Q: The target is a DUF2007 domain-containing protein from unclassified Euryarchaeota: MTYYLLKPCRTATAFISTLKKARRFPLEEAAVTLKSSGFGITDLKVMLVVAGDPELTFYESGKILVKTDDEAAAKSAIDRVYGALGLSPPVEATAAA

The starting binder is this nanobody: QWQLVESGGGLVQAGGSLRLSCTASGFTVSFYINAWYRQTAGNEREWVAFIDPYDIIEYAKSVKGRFTISRDNAKNTVYLQMNSLKPEDTAVYYCATVETSGERGPYKTYWGQGTPVTVSS

Backbone model:
């Protein structure tokens, strides 16, 4: 069962992920968790900018904005961030590595 | 120069409503993150709501369902509609713009001067 929806942004070259089940992520706590997992974080208080290529923006609702036109790259980056926050990955992400 | 001017604050009874406005000059609000914060004496500023260039809107838990942020691009103005006001909403409200254009270097936050809101019981 997929736990987020991924849609292209209407007004920019980006993708937006939205969690299917509403959750809140206090951004101060999320920033600590993501930094401890090795992410570079710029804490804007209202959102977190996650350094990388592609660059991501993480919101308190668990939405993620990814600045790319490459859907596969967007999914990969989103899954890494959600995984660091303890969310369940898609079933195929647990395939034998 | 980039300027933000808040207006619409005042005294209101609990359960009432106010609409705050933040008019920008020197830049186009829709290109940046636009946020509202509030501050009580002796405390740090508390974020309230934002709208970003991708039209993503988020609210602090304490105001969700009661406050609505919006933007009028033709007027270069950001609004905060505050409904069902409570005494704990009493604060100085600041609008802020965060420059996140993706340019190298640190992000920068621009602040208005603030507009006081008092909610009486």
């Amino acid at each position: 069962m997929t736990y987020y929806l991924l849609k292209p942004c209407r007004t920019a070259t980006a993708f937006i992920s939205t969690l299917k089940k509403a959750r809140r992520f206090p951004l101060e706590e999320a920033a600590v968790t993501l930094k401890s997992s090795g992410f570079g974080i710029t804490d804007l208080k209202v959102m977190l900018v996650v350094a990388g290529d592609p660059e991501l923006t993480f919101y308190e609702s668990g939405k993620i904005l990814v600045k790319t036109d490459d859907e596969a790259a967007a999914k990969s980056a989103i899954d890494r961030v959600y995984g660091a926050l303890g969310l369940s990955p898609p079933v195929e992400a647990t395939a034998a590595a | 120069q980039w300027q933000l001017v808040e207006s619409g604050g005042g005294l209101v009874q609990a359960g009432g409503s106010l609409r705050l406005s933040c008019t920008a000059s020197g830049f186009t609000v829709s290109f940046y993150i636009n946020a509202w914060y509030r501050q009580t004496a002796g405390n740090e500023r508390e974020w309230v709501a934002f709208i970003d260039p991708y039209d993503i809107i988020e609210y602090a838990k304490s105001v969700k369902g009661r406050f609505t942020i919006s933007r009028d691009n033709a007027k270069n103005t950001v609004y905060l509609q505050m409904n069902s006001l409570k005494p704990e909403d009493t604060a100085v409200y600041y609008c802020a713009t965060v420059e996140t254009s993706g340019e190298r270097g640190p992000y920068k936050t621009y602040w208005g001067q603030g507009t006081p809101v008092t909610v009486s019981s």

A: Every structure and outcome here is a computed prediction, not a laboratory measurement.

Q: Numbering each chain sequentially, would the binder's Tyr107Glu mutation in CDR3 make a stronger or a weaker candidate?

A: Weaker, the prediction says. Tyr107 lies against the target's Thr42, Leu44 and Val49, and with glutamate there is no reliable model of the complex. A charged group probably suits that largely nonpolar patch less well than a ring.

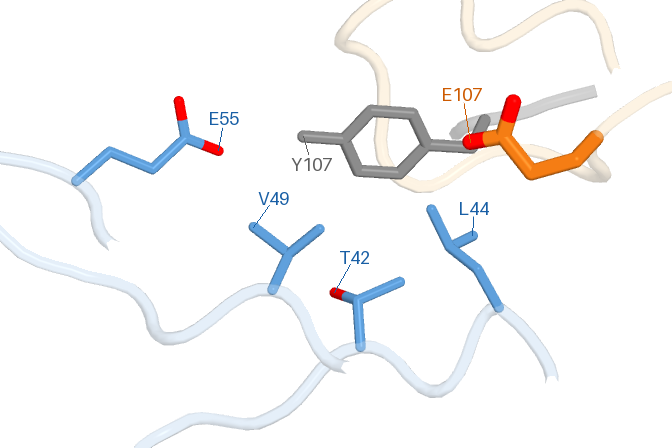
Tyr107Glu, with the old side chain gray, the new one orange, and target Thr42, Leu44, Val49 and Glu55 blue. Each close-up shows one of several predicted models, with close polar atoms joined by dashes; only those that persist from model to model count as bonds in the text.

Q: Would Asp52Glu, in CDR2, hurt how the binder sticks?

A: Yes, it's predicted to hurt badly. Asp52 hydrogen-bonds to target Tyr59, whereas the variant's placement is uncertain. Glutamate keeps the charge, so its extra methylene may push the carboxylate out of position.

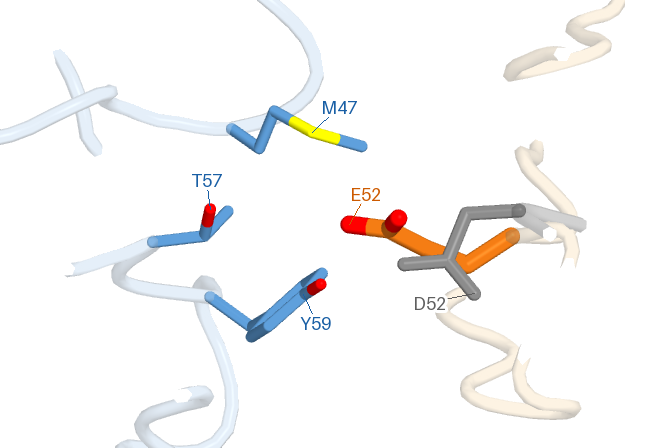
Asp52Glu, laid onto the baseline's pose, with target Met47, Thr57 and Tyr59.

Q: Does Tyr54Trp, also in CDR2, bind less well than the baseline, the best design so far?

A: Yes, it's expected to bind less well. Tyr54 nestles against the target's Cys9, Ala12, Leu65 and Lys67. Tryptophan may be too bulky there, though its contacts can't be trusted.

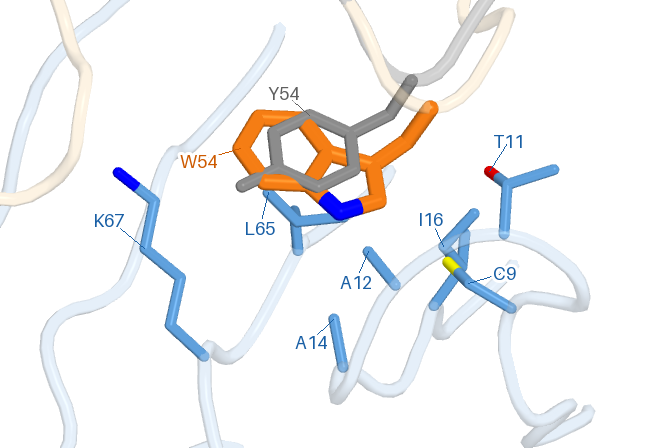
Tyr54Trp among target residues including Cys9, Ala12, Leu65 and Lys67.

Q: How would Glu58Tyr, further along CDR2, change engagement with the target?

A: It sharply weakens predicted engagement. Glu58 rests on target Tyr59 and hydrogen-bonds to both the backbone and side chain of target Ser61. The variant finds no convincing fit, perhaps because a bulky phenol cannot reproduce the carboxylate's bonds.

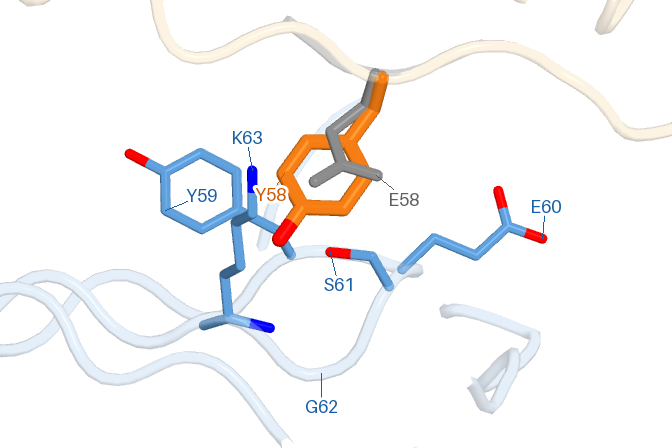
Glu58Tyr, overlaid on the baseline's pose, with the target's stretch from Tyr59 to Lys63.

Q: Would Ile33Val, in CDR1, be a stronger or a weaker candidate?

A: Neither; it's modelled as about equivalent, so the baseline keeps isoleucine. Both residues touch target Met47, which suggests that isoleucine's extra carbon adds little.

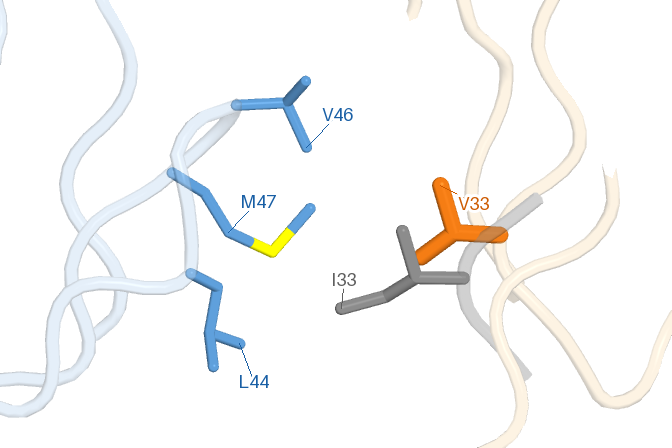
Ile33Val beside target Leu44, Val46 and Met47.

Q: Would Tyr54Phe hurt the binder's hold?

A: Yes, a large loss is predicted. Removing just the hydroxyl leaves the binding arrangement in doubt, including the ring's contacts with target Cys9, Ala12, Leu65 and Lys67. The hydroxyl seems important, but no hydrogen bond is modelled for it, so the contacts don't say why.

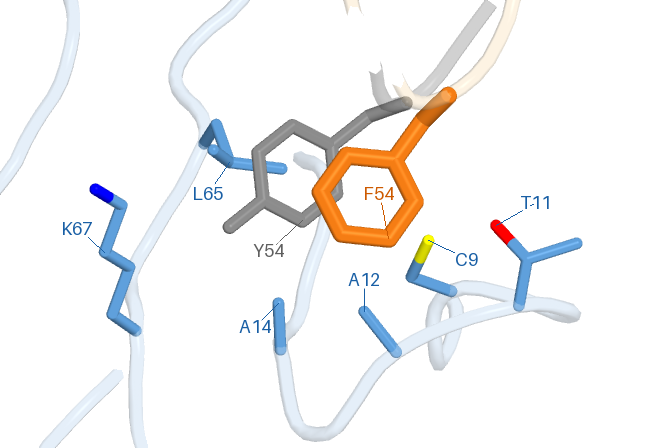
Tyr54Phe, superimposed on the baseline's pose, near target Cys9, Ala12, Leu65 and Lys67.

Q: Does the Ile33Leu variant bind less well than the baseline?

A: Yes, less well by prediction. Isoleucine meets target Met47, but the leucine variant can't be placed dependably. Since valine is tolerated, this position may prefer a side chain that branches at the beta carbon, next to the backbone.

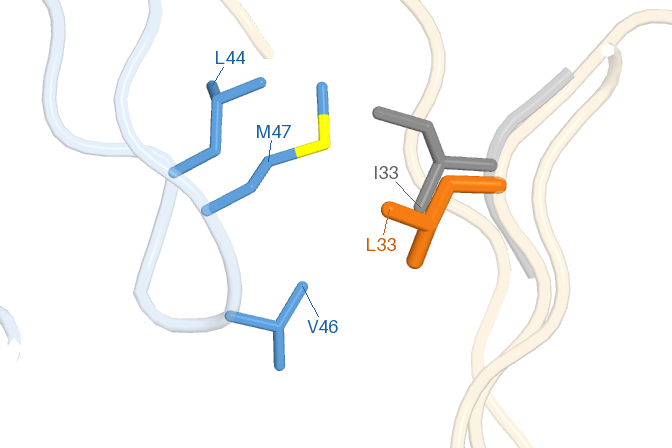
Ile33Leu with target Leu44, Val46 and Met47.

Q: How would Thr100Tyr, in CDR3, change engagement?

A: It greatly strengthens computed engagement and becomes the baseline. Threonine only grazes target Leu44, while tyrosine lies across Thr42, Leu44 and Val49. The ring probably buries nonpolar surface that the short side chain leaves exposed.

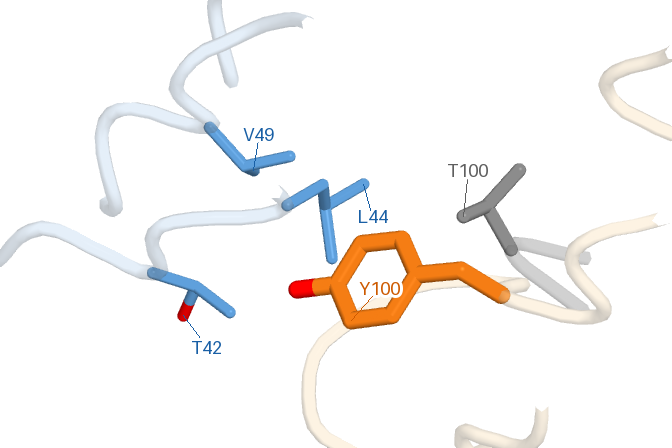
Thr100Tyr with target Thr42, Leu44 and Val49.

Q: With Tyr100 carried forward, would Asp52Gly be stronger or weaker?

A: Much weaker, according to the prediction. Glycine has no side chain to bond with target Tyr59, and no clear binding mode emerges. It may also loosen the loop. Taken with the glutamate trial, this suggests a need for aspartate's particular reach.

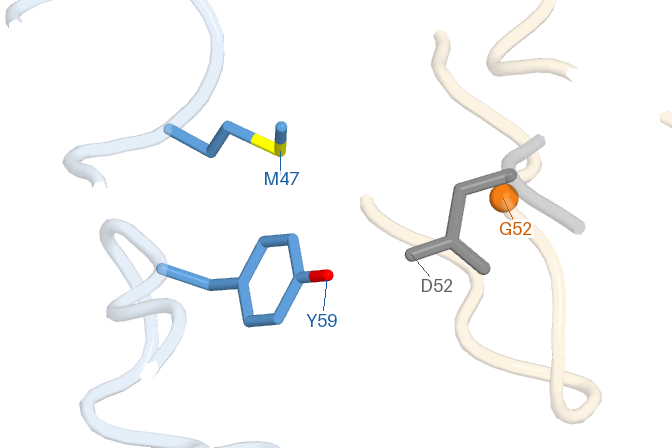
Asp52Gly near target Met47 and Tyr59.

Q: Would Tyr54Lys hurt binding?

A: Yes, it's expected to hurt severely. In this baseline, Tyr54 contacts target Ala12, Leu65 and Lys67; where lysine would settle is unclear. It gives up the ring and may be repelled by Lys67. All the replacements tried point to a preference for tyrosine's shape and polar tip together.

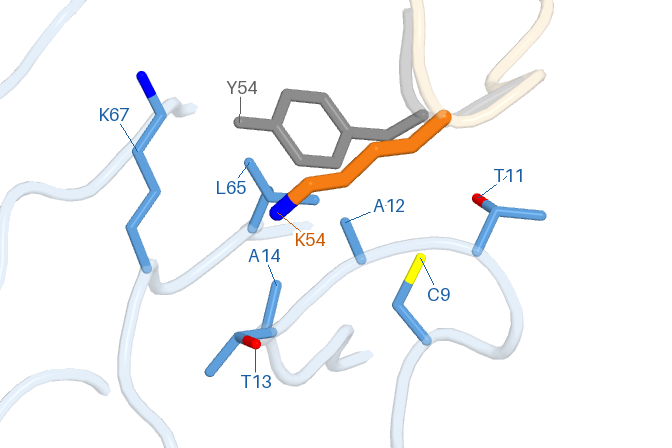
Tyr54Lys, laid onto the baseline's pose, near target Ala12, Leu65 and Lys67.

Q: Does Ile56Arg, in CDR2, bind less well than the baseline?

A: Yes, far less well, as modelled. Ile56 sits against a hydrophobic cluster of target Ile16, Tyr59 and Leu65. The variant yields no trustworthy complex, plausibly because burying a long, charged side chain there is costly.

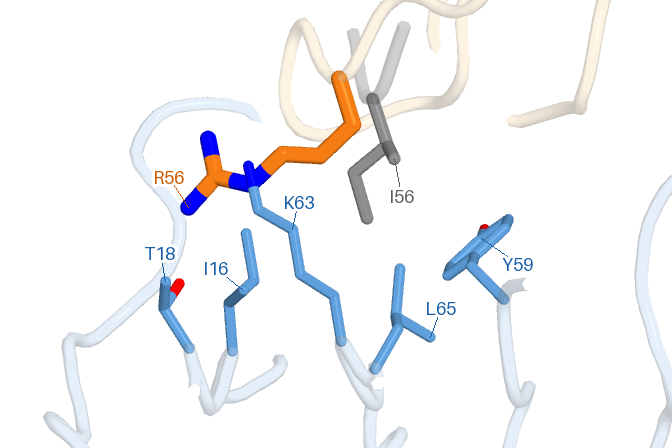
Ile56Arg with target Ile16, Thr18, Tyr59, Lys63 and Leu65.

Q: What would Glu58Met do to engagement?

A: Predicted engagement falls steeply. Glu58 leans on target Tyr59 and hydrogen-bonds to Ser61, while methionine leaves the binder's position unresolved. It is similar in length but a poor hydrogen-bond partner, so the missing carboxylate is the likely problem, as with tyrosine.

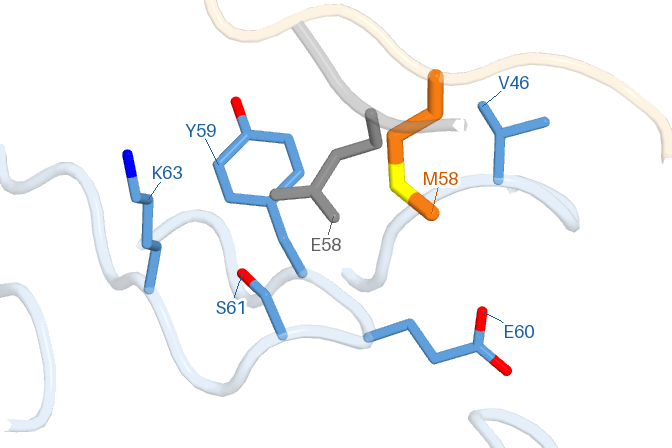
Glu58Met near target Val46, Tyr59 and Ser61.

Q: Would Pro53Gln, in CDR2, make a stronger or a weaker candidate?

A: Stronger, the prediction indicates, and it joins the baseline. Both residues merely brush target Thr11, so contacts don't explain the gain. Replacing proline might let the loop adjust between the binder's Asp52 and Tyr54.

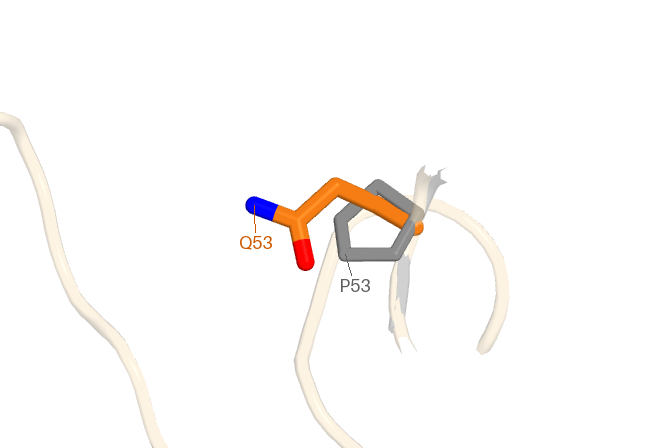
Pro53Gln, with no target residue close enough to be drawn.

Q: Would Glu103Tyr, in CDR3, hurt how the binder sticks?

A: No, little effect is predicted, and the baseline stays. Glu103 skims target Thr42, Ala51 and Glu55. Tyr103 makes backbone hydrogen bonds with Thr42 and Glu55 and rests on Ala51. Elsewhere, binder Glu58 gains packing against target Ser61, but binder Tyr100 loses its contact with Thr42, so the changes may cancel.

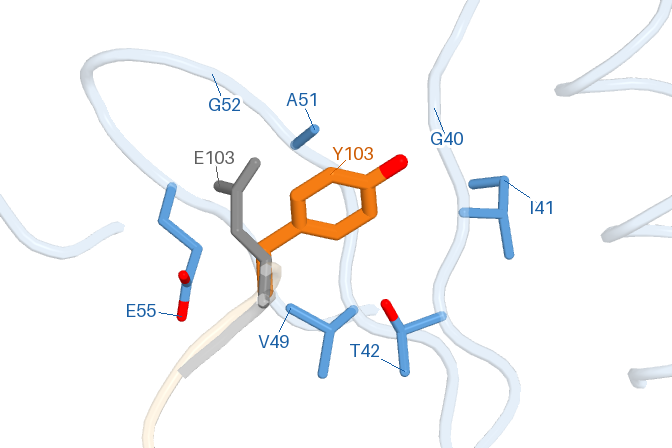
Glu103Tyr among target residues including Thr42, Ala51 and Glu55.

Q: Does Gln53His bind less well than the baseline?

A: Yes, its computed binding is weaker, so glutamine stays. Histidine, like glutamine, hardly reaches target Thr11. Binder Tyr59 loses its backbone hydrogen bond to target Arg24, while binder Lys61 gains contact with that arginine. The effect may therefore be indirect, through a shift in how CDR2 sits.

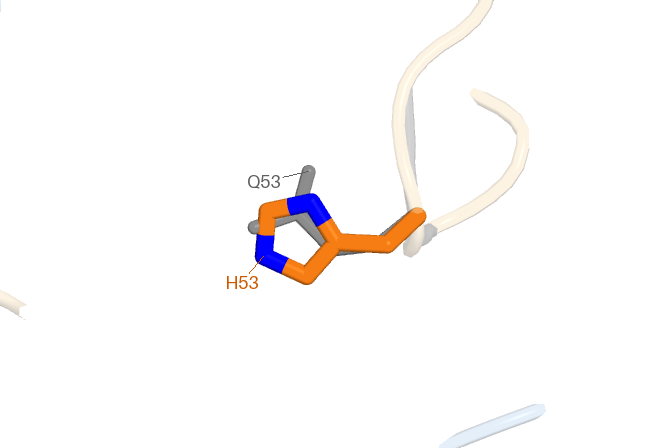
Gln53His, with no target residue within drawing distance.

Q: How would Glu103Lys change engagement?

A: It strengthens predicted engagement and is kept. In place of glutamate's glancing contacts, Lys103 makes a backbone hydrogen bond with target Glu55. Binder Arg104 also settles against target Ala51, and binder Lys61 against target Arg24. A positive charge may suit the neighborhood of Glu55, since neutral tyrosine brings no net gain, though no salt bridge is modelled.

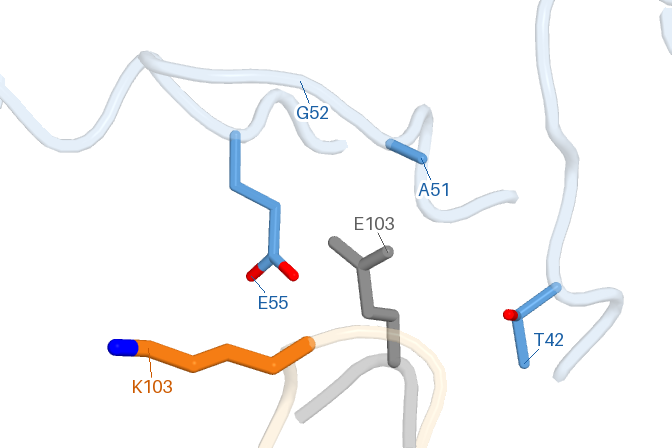
Glu103Lys with target Thr42, Ala51, Gly52 and Glu55.

Q: Which design ranks highest overall?

A: The one carrying Pro53Gln, Thr100Tyr and Glu103Lys, predicted to bind far better than the start and with a confidently modelled interface: QWQLVESGGGLVQAGGSLRLSCTASGFTVSFYINAWYRQTAGNEREWVAFIDQYDIIEYAKSVKGRFTISRDNAKNTVYLQMNSLKPEDTAVYYCATVEYSGKRGPYKTYWGQGTPVTVSS

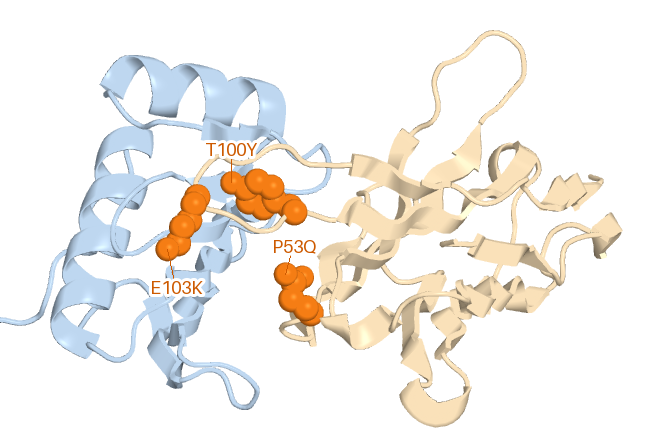
The final complex, with the target pale blue, the binder pale orange, and the Pro53Gln, Thr100Tyr and Glu103Lys side chains as orange spheres.

Q: What does this target want from a binder?

A: The predictions favor a closely fitted CDR2: Asp52 and Glu58 hydrogen-bonding to target Tyr59 and Ser61 respectively, Tyr54 against target Cys9, Ala12, Leu65 and Lys67, and hydrophobic Ile56 against target Ile16, Tyr59 and Leu65. The binder's aromatic Tyr37, Trp47 and Phe50, never varied here, gather around target Val46, while isoleucine or valine at binder position 33 suits target Met47.

In CDR3, they favor tyrosines at 100 and 107 around target Leu44, with Tyr107 also bonding to the backbone of target Asp43. At the interface's edge, the binder's Gln53 and Lys103 rank best among the residues tried.

They disfavor charges on the hydrophobic patches, leucine at 33, and the replacements tried for the binder's Asp52, Tyr54 and Glu58, even ones as mild as an added methylene or a missing hydroxyl.